The target is Expansin-A25 from rice (Oryza sativa subsp. japonica).

Target sequence: WNKGTATFYGGADASGTMGGACGYGNLYTAGYGTNTAALSSVLFNDGWSCGQCYLIMCDAAATPQWCRAGAAVTITATNLCPPNWALPSNSGGWCNPPRPHFDMAEPAWLQIGIYKAGIIPVLYQQVKCWRQGGIRFTMGGFNFFELVLVSNVAGSGSVRSVSVKGGSTGWITLNRNWGANWQCNSGLVGQALSFAVTSTGGQTLYIYNVVPSWWSFGMTFTSNQQFSY

Starting nanobody, numbered sequentially along the chain: QWQLVESGGGLVQAGGSLRLSCTASGFTIRYINMGWYRQTAGNEREWVAWISPGGNTAYADSVKGRFTISRDNAKNTVYLQMNSLKPEDTAVYYCAAAKDWRNLELDNLYWGQGTPVTVSS

Here is the predicted structure of the unmutated complex.
């Protein structure tokens, strides 16, 4: 267990948590729902933490009056809480390095803390992710600059590498654009697409023809494959 | 409010070079896909280059090997180094910022005012 702090954002229905720095957009479509958090810079690791899961509980030894007794929540990292150097790190600049901080979706934070506190001390650890259904692929960008969003990733929760194969291509190694988005600089429009995905936990899956040749940008396709917990 | 200001355009002879700059204000480019487009009269804007927050680049075939996009996050600035210029590179060059990483359609990009480039033969 590691020590940190937690605040909340995004409103009571978590609607303000969509479009975070990991590039997932709608968190329900990505497979994540409302148990999500924006991570401070020291935890975010320049977007490599996107999709990872953290078990968080309120540090009742430090603040028993503001903790819900025995409560814990697992969150998915979906956003960055950036530094705010206009504020002291112990007075409003909660995400300033080197502080480990979670700015949680409000419904997730309220599972462990009392609203009036505003900020609580927490204990946290990275844990394996549970996901319903298979790995999802959302197509974005445009022809010759395709952005593949890889989401709903179980196990380690994050992806180390992605390769794509079209009907007219061999395997093409993608470069990470940012967060959970992977970039292809070759034309893929009009081709059925297969993916080779390697998790940060070291598992590799080959997912053939998950994207049909009639695909359009903006569409999401769910595979029948998933990493082992 | 988000603002993008281009500079560095002008008149140059074929085979010459120019370096365009785009400085952002009202937001940091650190987490933003940034790019360059160009436009001739009566035509839609044409993609030239993109650079990701992590520094990965992509180029239109017509400029590969001649143009280089780069970023300086500390100066909140994106550059386009244009070498071996041709008359067909004559256009107004626009800096672009991707508000939404997933939607790179022209009407969903944030644009600067443009900087004209003329390449004489």
């Amino acid at each position: 267990w590691n020590k940190g702090t937690a605040t909340f954002y995004g409103g009571a229905d978590a609607s303000g948590t969509m479009g975070g720095a990991c590039g997932y957009g709608n968190l329900y479509t990505a497979g994540y729902g409302t148990n999500t958090a924006a991570l401070s810079s020291v935890l975010f690791n320049d977007g490599w933490s996107c999709g990872q899961c953290y078990l968080i509980m309120c540090d009742a030894a430090a603040t028993p009056q503001w903790c819900r007794a025995g409560a814990a929540v697992t969150i998915t990292a979906t956003n960055l809480c950036p530094p705010n150097w206009a504020l002291p790190s112990n007075s409003g600049g909660w995400c300033n390095p080197p502080r480990p901080h979670f700015d949680m979706a409000e419904p997730a934070w309220l599972q462990i803390g009392i609203y009036k506190a505003g900020i609580i001390p927490v204990l946290y650890q990275q844990v394996k992710c549970w996901r319903q259904g298979g790995i999802r692929f959302t197509m974005g960008g445009f022809n010759f600059f395709e952005l593949v969003l890889v989401s709903n990733v179980a196990g380690s929760g994050s992806v180390r590498s992605v390769s794509v194969k079209g009907g007219s291509t061999g395997w093409i190694t993608l470069n990470r654009n940012w967060g959970a988005n992977w970039q292809c600089n070759s034309g893929l429009v009009g081709q059925a697409l297969s993916f080779a995905v390697t998790s940060t936990g070291g598992q590799t899956l080959y997912i053939y023809n998950v994207v049909p040749s009639w695909w359009s940008f903006g569409m999401t396709f769910t595979s029948n494959q998933q990493f082992s917990y | 409010q988000w603002q993008l200001v281009e500079s560095g355009g002008g008149l140059v002879q074929a085979g010459g070079s120019l370096r365009l700059s785009c400085t952002a204000s009202g937001f940091t480019i650190r987490y933003i896909n940034m790019g360059w487009y160009r436009q001739t009269a009566g035509n839609e804007r044409e993609w030239v280059a993109w650079i990701s927050p992590g520094g990965n680049t992509a180029y239109a075939d017509s400029v590969k090997g001649r143009f280089t996009i780069s970023r300086d996050n500390a100066k909140n600035t994106v550059y386009l180094q244009m070498n071996s210029l041709k008359p067909e590179d004559t256009a107004v060059y626009y800096c672009a910022a991707a508000k939404d990483w997933r939607n790179l359609e022209l009407d969903n990009l944030y644009w600067g005012q443009g900087t004209p480039v003329t390449v004489s033969s």

All structures and binding outcomes here are computational predictions, and none has been measured.

Q: What does Tyr31Met, in the binder's CDR1, do to the starting design?

A: It is predicted to be neutral. Methionine lies against target Leu80 and Trp178 as tyrosine does, and also reaches target Ala21, suggesting that this patch does not require an aromatic partner. The starting sequence remains the working design, on which each candidate is built until a better one replaces it.

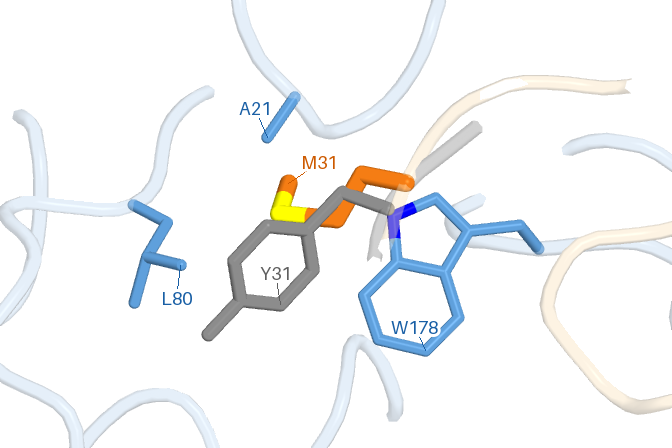
Tyr31Met, with the old side chain gray, the new one orange and target Ala21, Leu80 and Trp178 blue. In every panel, a dashed line is a polar contact in that particular model; some don't hold up in repeat predictions, and the text doesn't count them.

Q: How does Thr57His/Ala58His, in CDR2, fare?

A: Computed binding goes down sharply. In the working design, the Thr57 backbone hydrogen-bonds to target Asn185 and Ala58 touches target Phe145. The candidate cannot be placed reliably on the target, so its contacts offer no explanation, and neither mutation can be singled out.

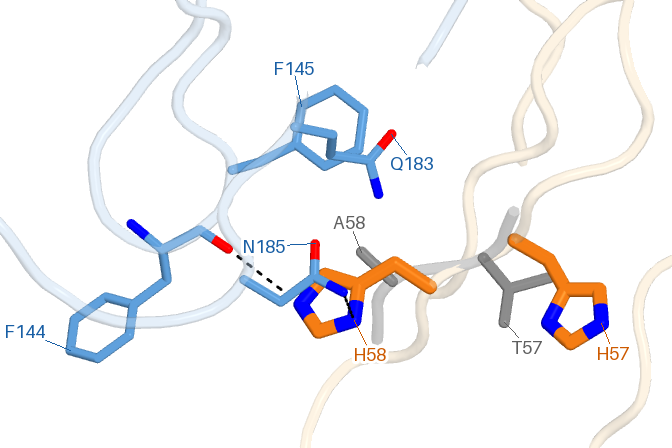
Thr57His/Ala58His with target Phe144, Phe145, Gln183 and Asn185.

Q: What follows from lengthening a CDR2 amide with Asn56Gln?

A: Predicted affinity barely moves. Asparagine touches target Asn175 and hydrogen-bonds to the backbone of target Arg176. Glutamine instead rests against target Arg176 and Asn177, apparently an even trade.

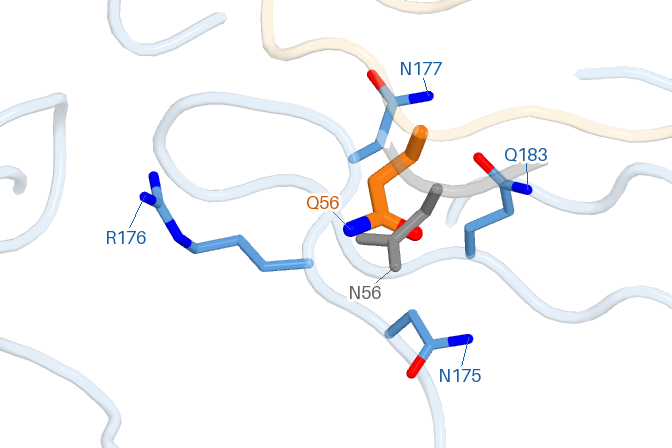
Asn56Gln with target Asn175, Arg176, Asn177 and Gln183.

Q: And a nonpolar residue there, Asn56Leu?

A: This is also predicted to be neutral. Leucine contacts target Asn175 and Gln183 without the hydrogen bond to Arg176. Both substitutions suggest that this bond is dispensable, and neither is kept.

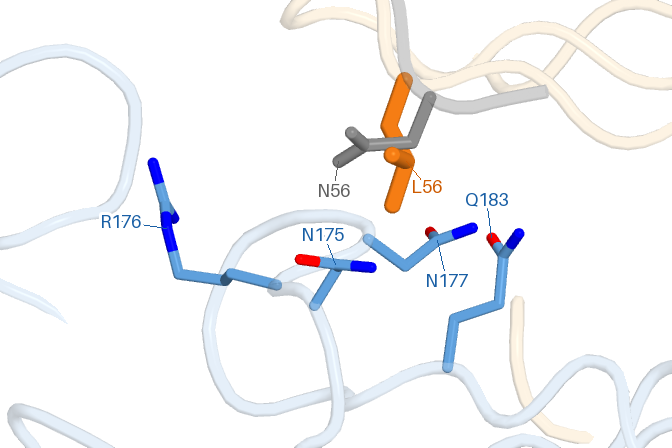
Asn56Leu with target Asn175, Arg176, Asn177 and Gln183.

Q: What happens with Trp50Ile/Trp101Phe, in CDR2 and CDR3?

A: The candidate is predicted to bind better and becomes the working design. Ile50 keeps tryptophan's contacts with target Phe142 and Phe145. Where Trp101 touches target Ala21, Gly23 and Trp178, Phe101 settles among Leu147, Asn177, Trp178 and Asn181. The smaller ring may fit these strand residues better, but either mutation could contribute.

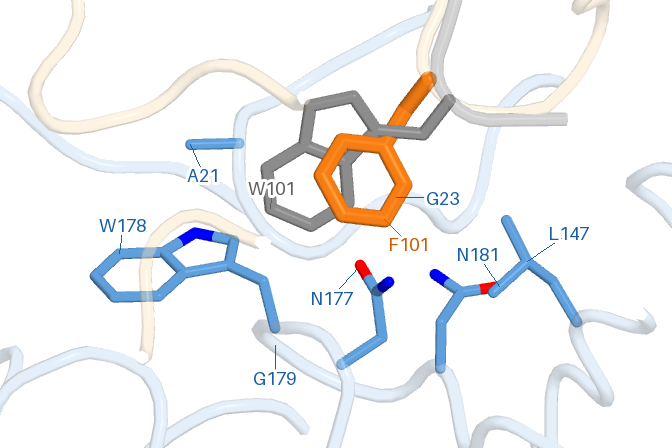
Trp101Phe with target Ala21, Gly23, Leu147, Asn177, Trp178 and Asn181.

Q: What is the effect of Leu104Phe, in CDR3?

A: Predicted affinity increases greatly, and the mutation is carried forward. Both side chains meet target Gly141, Phe142 and Phe145. Since the partners are the same, the likely explanation is that a broad aromatic ring fits this phenylalanine-rich loop more fully than leucine does.

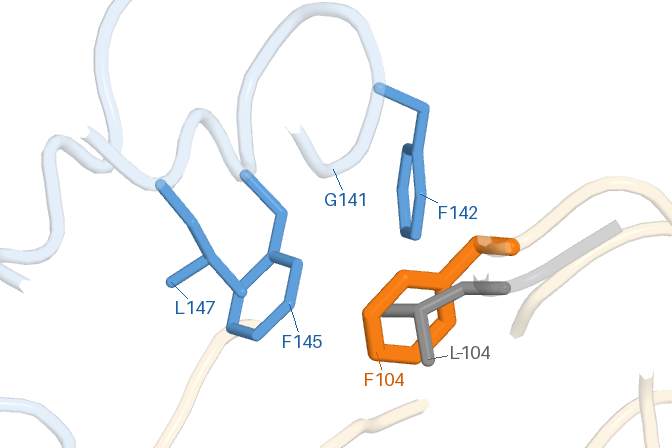
Leu104Phe with target Gly141, Phe142, Phe145 and Leu147.

Q: How does Asn33Leu/Phe101Trp, in CDR1 and CDR3, compare with the working design?

A: It is predicted to bind far worse. Leu33 touches target Leu147 but cannot make asparagine's hydrogen bond to target Asn177. Trp101 loses target Leu147, Asn177 and Asn181 while reaching Gly25, and the binder shifts on the target. Either mutation, or both, could be responsible.

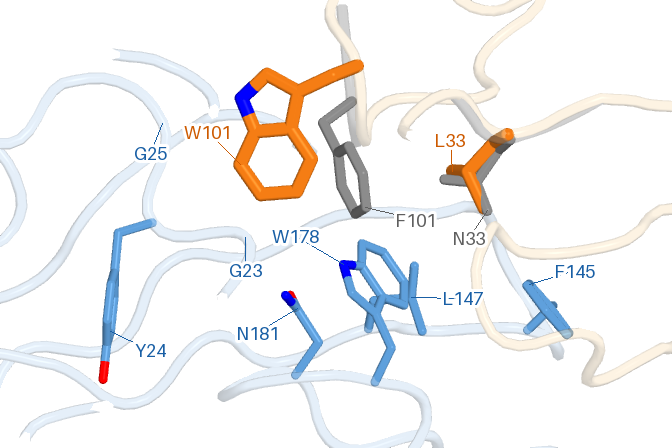
Asn33Leu/Phe101Trp, with the old binder overlaid on the new pose, and target Gly23, Gly25, Leu147 and Trp178.

Q: What about Asn33Tyr/Pro53Ile, in CDR1 and CDR2?

A: The pair is predicted to be strongly deleterious. Tyr33 still hydrogen-bonds to target Asn177 and adds contacts with Phe145 and Leu147, while Ile53 touches target Trp178 as proline does. However, binder Ser52 loses its bond to target Asn177, and binder Phe101 leaves target Trp178. The added bulk may be displacing neighbours.

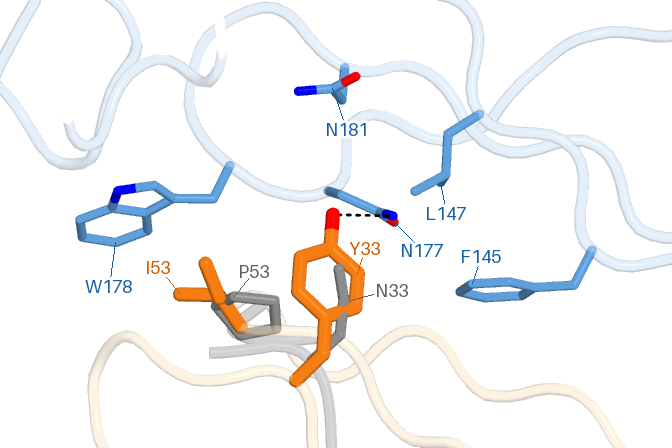
Asn33Tyr/Pro53Ile with target Phe145, Leu147, Asn177 and Trp178.

Q: What does adding a negative charge to CDR3 with Asn108Asp do?

A: Computed binding stays about level. Neither residue makes lasting contact with the target, which probably explains the indifference. Asn108 stays.

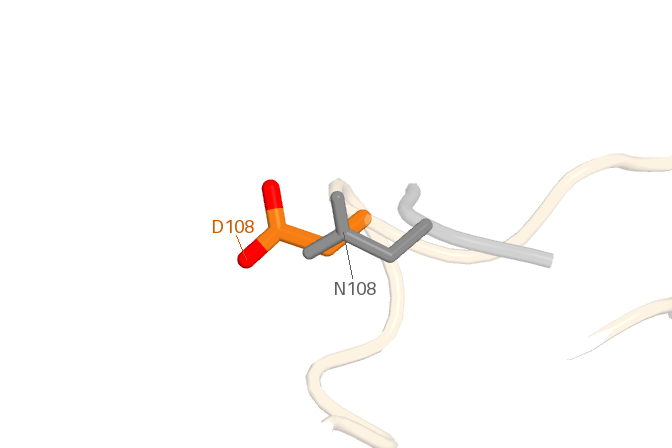
Asn108Asp, with no target residue near enough to draw.

Q: How does Ala58Leu, in CDR2, turn out?

A: It is predicted to be neutral and is not kept. Leucine retains alanine's contact with target Phe145 and adds Asn185. Next door, binder Thr57 loses its backbone hydrogen bonds to target Gln183 and Asn185, so gains and losses may cancel.

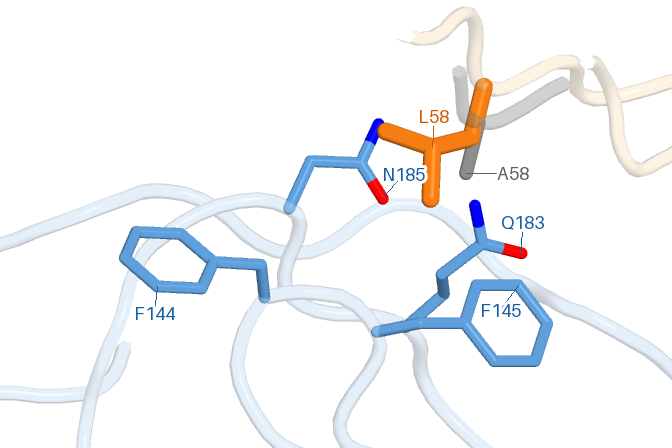
Ala58Leu with target Phe144, Phe145, Gln183 and Asn185.

Q: What comes of removing a CDR2 hydroxyl with Ser52Ala?

A: Computed binding goes up slightly, and Ala52 joins the working design. Alanine still sits against target Asn177 but gives up serine's hydrogen bond to its backbone, while binder Asn56 gains contact with target Asn175. That bond may scarcely repay the cost of taking the hydroxyl out of water.

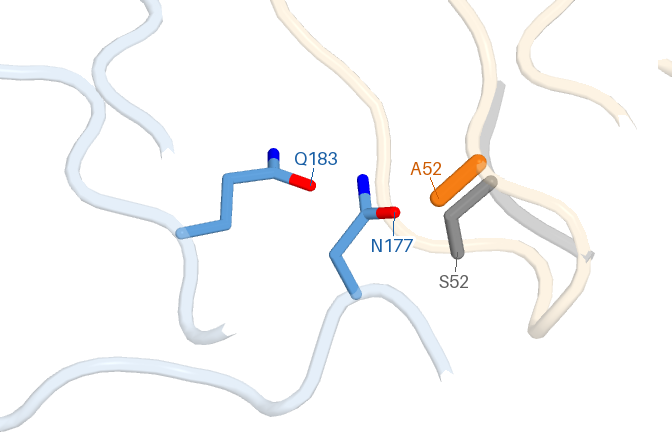
Ser52Ala with target Asn177 and Gln183.

Q: What does Phe101Trp do alone?

A: It is predicted to impair binding. Tryptophan keeps target Gly23 and Trp178 but exchanges Leu147 and Asn181 for Ala21 and a hydrogen bond to the Gly19 backbone. In this background, the larger ring seems to sit away from the strand surface that phenylalanine covers.

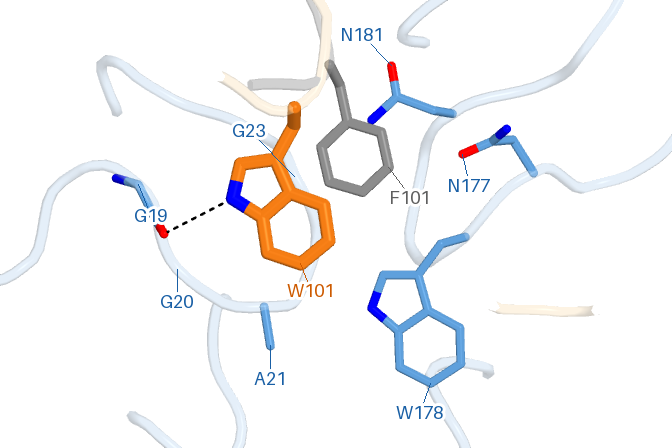
Phe101Trp with target Gly19, Ala21, Gly23, Trp178 and Asn181.

Q: How does the working design respond to Ala52His?

A: Predicted affinity decreases steeply. Alanine rests against target Asn177, whereas the histidine candidate has no trustworthy binding arrangement to inspect. Since serine and alanine both fit, a ring may simply be too large here.

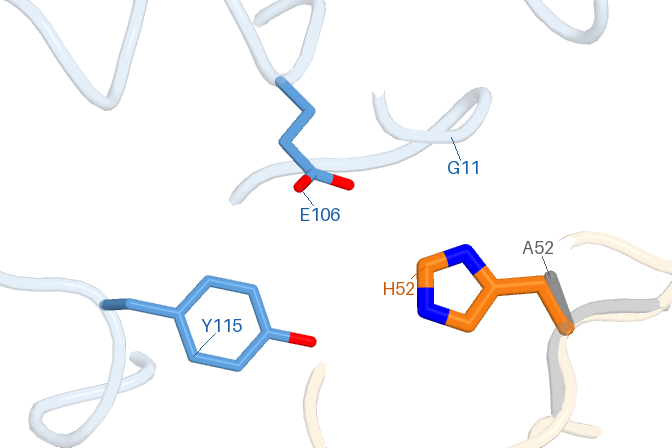
Ala52His, with the old binder overlaid on the new pose, and target Gly11, Glu106 and Tyr115.

Q: What happens when both original tryptophans return, as Ile50Trp/Phe101Trp?

A: The pair is predicted to be neutral, so Ile50 and Phe101 stay. Trp50 adds target Phe142 to isoleucine's contact with Phe145. Trp101 now keeps all of phenylalanine's partners, including target Leu147 and Asn181, and hydrogen-bonds to target Gly141 and Asn177. Trp50 thus appears to offset the cost of Trp101. The earlier advantage of Ile50 with Phe101 may depend on the surrounding sequence.

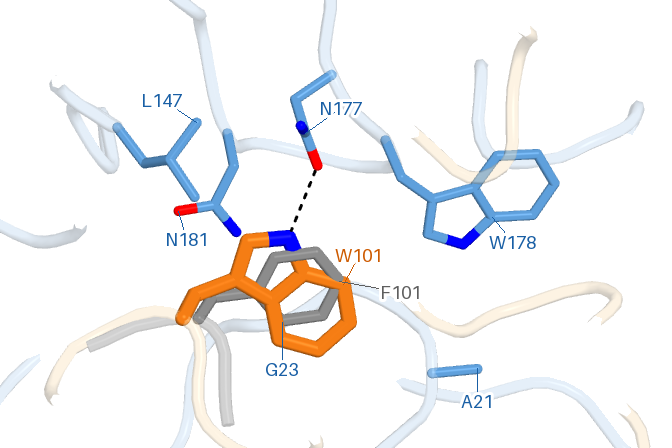
Phe101Trp with target Gly23, Leu147, Asn177, Trp178 and Asn181.

Q: What is the result of Asn33Thr, one polar residue for another?

A: The candidate is predicted to bind much worse. Threonine only grazes target Asn177, without asparagine's hydrogen bond, and binder Phe101 loses target Gly23 and Leu147. Polarity alone seems insufficient without the amide's reach and geometry.

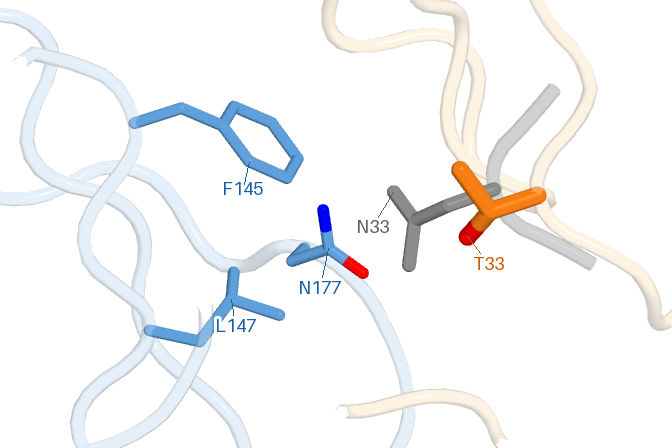
Asn33Thr with target Phe145, Leu147 and Asn177.

Q: How does Thr57Leu, in CDR2, fare?

A: It is predicted to be deleterious. The backbone hydrogen bonds to target Gln183 and Asn185 persist, so local contacts do not explain the result. The effect may be indirect, as binder Phe101 slips off target Gly23 and Leu147.

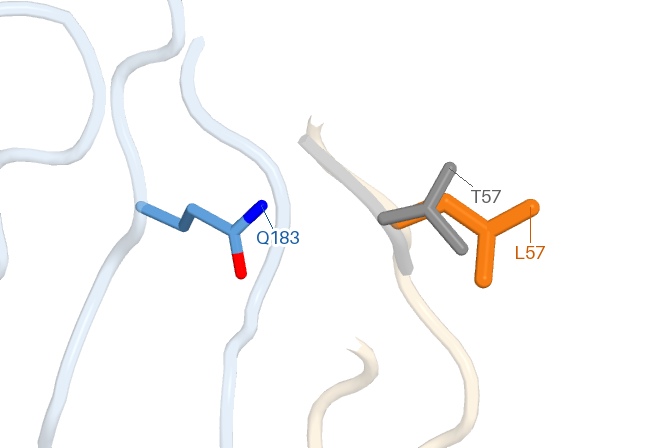
Thr57Leu with target Gln183.

Q: And the combination Thr57Leu/Phe101Tyr?

A: Computed binding goes down. Leu57 keeps the backbone bonds, and Tyr101 keeps phenylalanine's contacts while adding a backbone bond to target Gly141. Binder Arg102 loses its bonds to target Thr138, Gly141 and Asn181. Because Thr57Leu is unfavorable alone, the loss cannot be pinned on tyrosine.

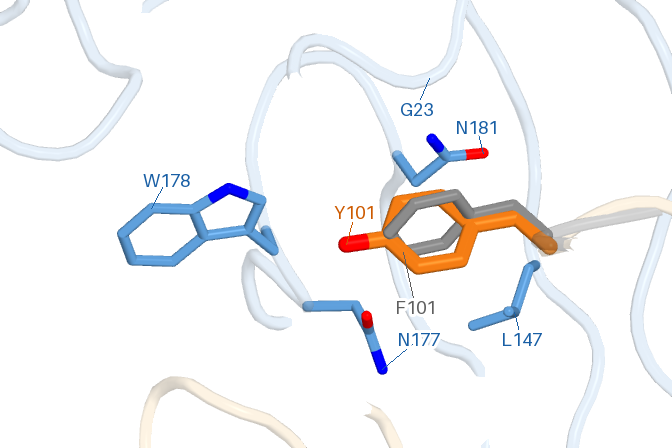
Phe101Tyr with target Gly23, Leu147, Asn177, Trp178 and Asn181.

Q: What does Asn33Ala do?

A: It is predicted to impair binding severely. The hydrogen bond to target Asn177 disappears, alanine finds no stable partner, and binder Ala52 and Phe101 lose target Asn177 and Leu147, respectively. Together with threonine, this suggests that Asn33 helps seat the surrounding interface.

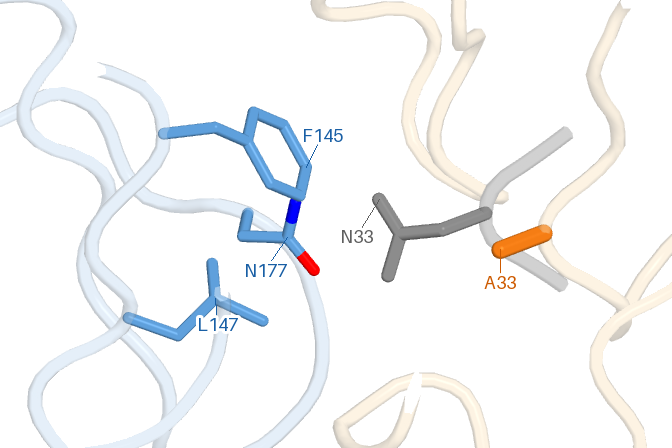
Asn33Ala with target Phe145, Leu147 and Asn177.

Q: What follows from removing a CDR3 charge with Arg102Leu?

A: Predicted affinity is essentially unchanged, and Arg102 stays. Leucine gives up hydrogen bonds to target Thr138 and Asn181, but lies against Thr138 and preserves the backbone-to-backbone bond with target Gly141. The main chain may matter more here than the charge.

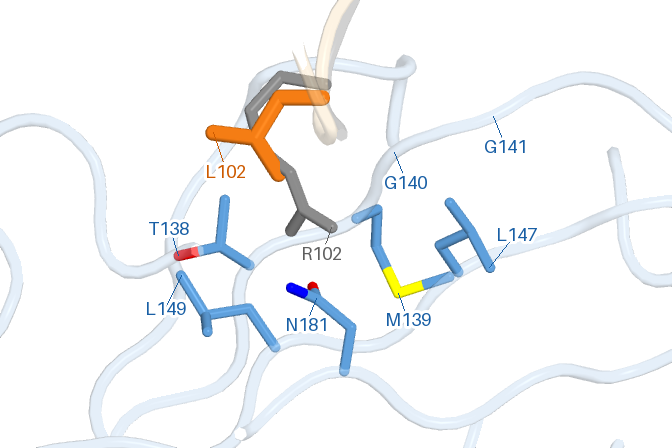
Arg102Leu with target Thr138, Gly141, Leu149 and Asn181.

The best design overall carries Trp50Ile/Ser52Ala/Trp101Phe/Leu104Phe and is predicted to bind far better than the starting nanobody.

Final sequence: QWQLVESGGGLVQAGGSLRLSCTASGFTIRYINMGWYRQTAGNEREWVAIIAPGGNTAYADSVKGRFTISRDNAKNTVYLQMNSLKPEDTAVYYCAAAKDFRNFELDNLYWGQGTPVTVSS

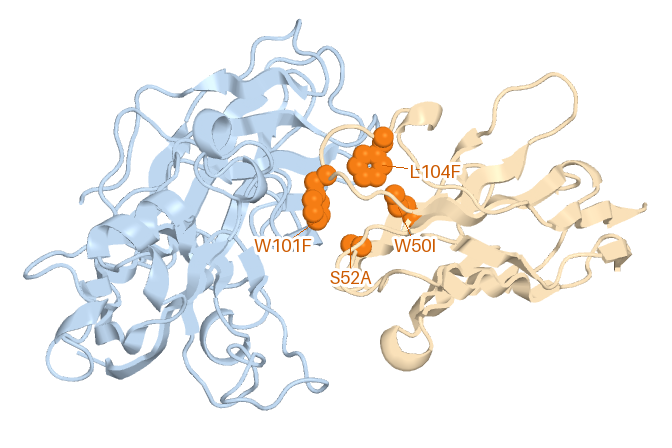
The final complex, with the target pale blue, the binder pale orange and side chains that differ from the start as orange spheres.

The predictions favor a binder that brings aromatic rings to two hydrophobic patches. Phe104, the clearest single gain, covers target Gly141, Phe142, Phe145 and Leu147, with binder Trp47, Ile50 and Ala58 meeting the same phenylalanines. Phe101 covers target Gly23, Leu147, Trp178 and Asn181. Binder positions 50 and 101 are best chosen together: isoleucine with phenylalanine and a pair of tryptophans are comparable in the final background, while Ile50 with Trp101 is disfavored.

Around target Asn177, the predictions favor asparagine at binder position 33 and a small residue at 52, with alanine slightly ahead of serine. They also favor keeping Thr57, whose backbone bonds to target Gln183 and Asn185. Binder positions 31, 56, 58, 102 and 108 tolerate the single mutations tried. The changes to avoid are replacing Asn33, histidine at 52, leucine at 57 and paired histidines at 57 and 58.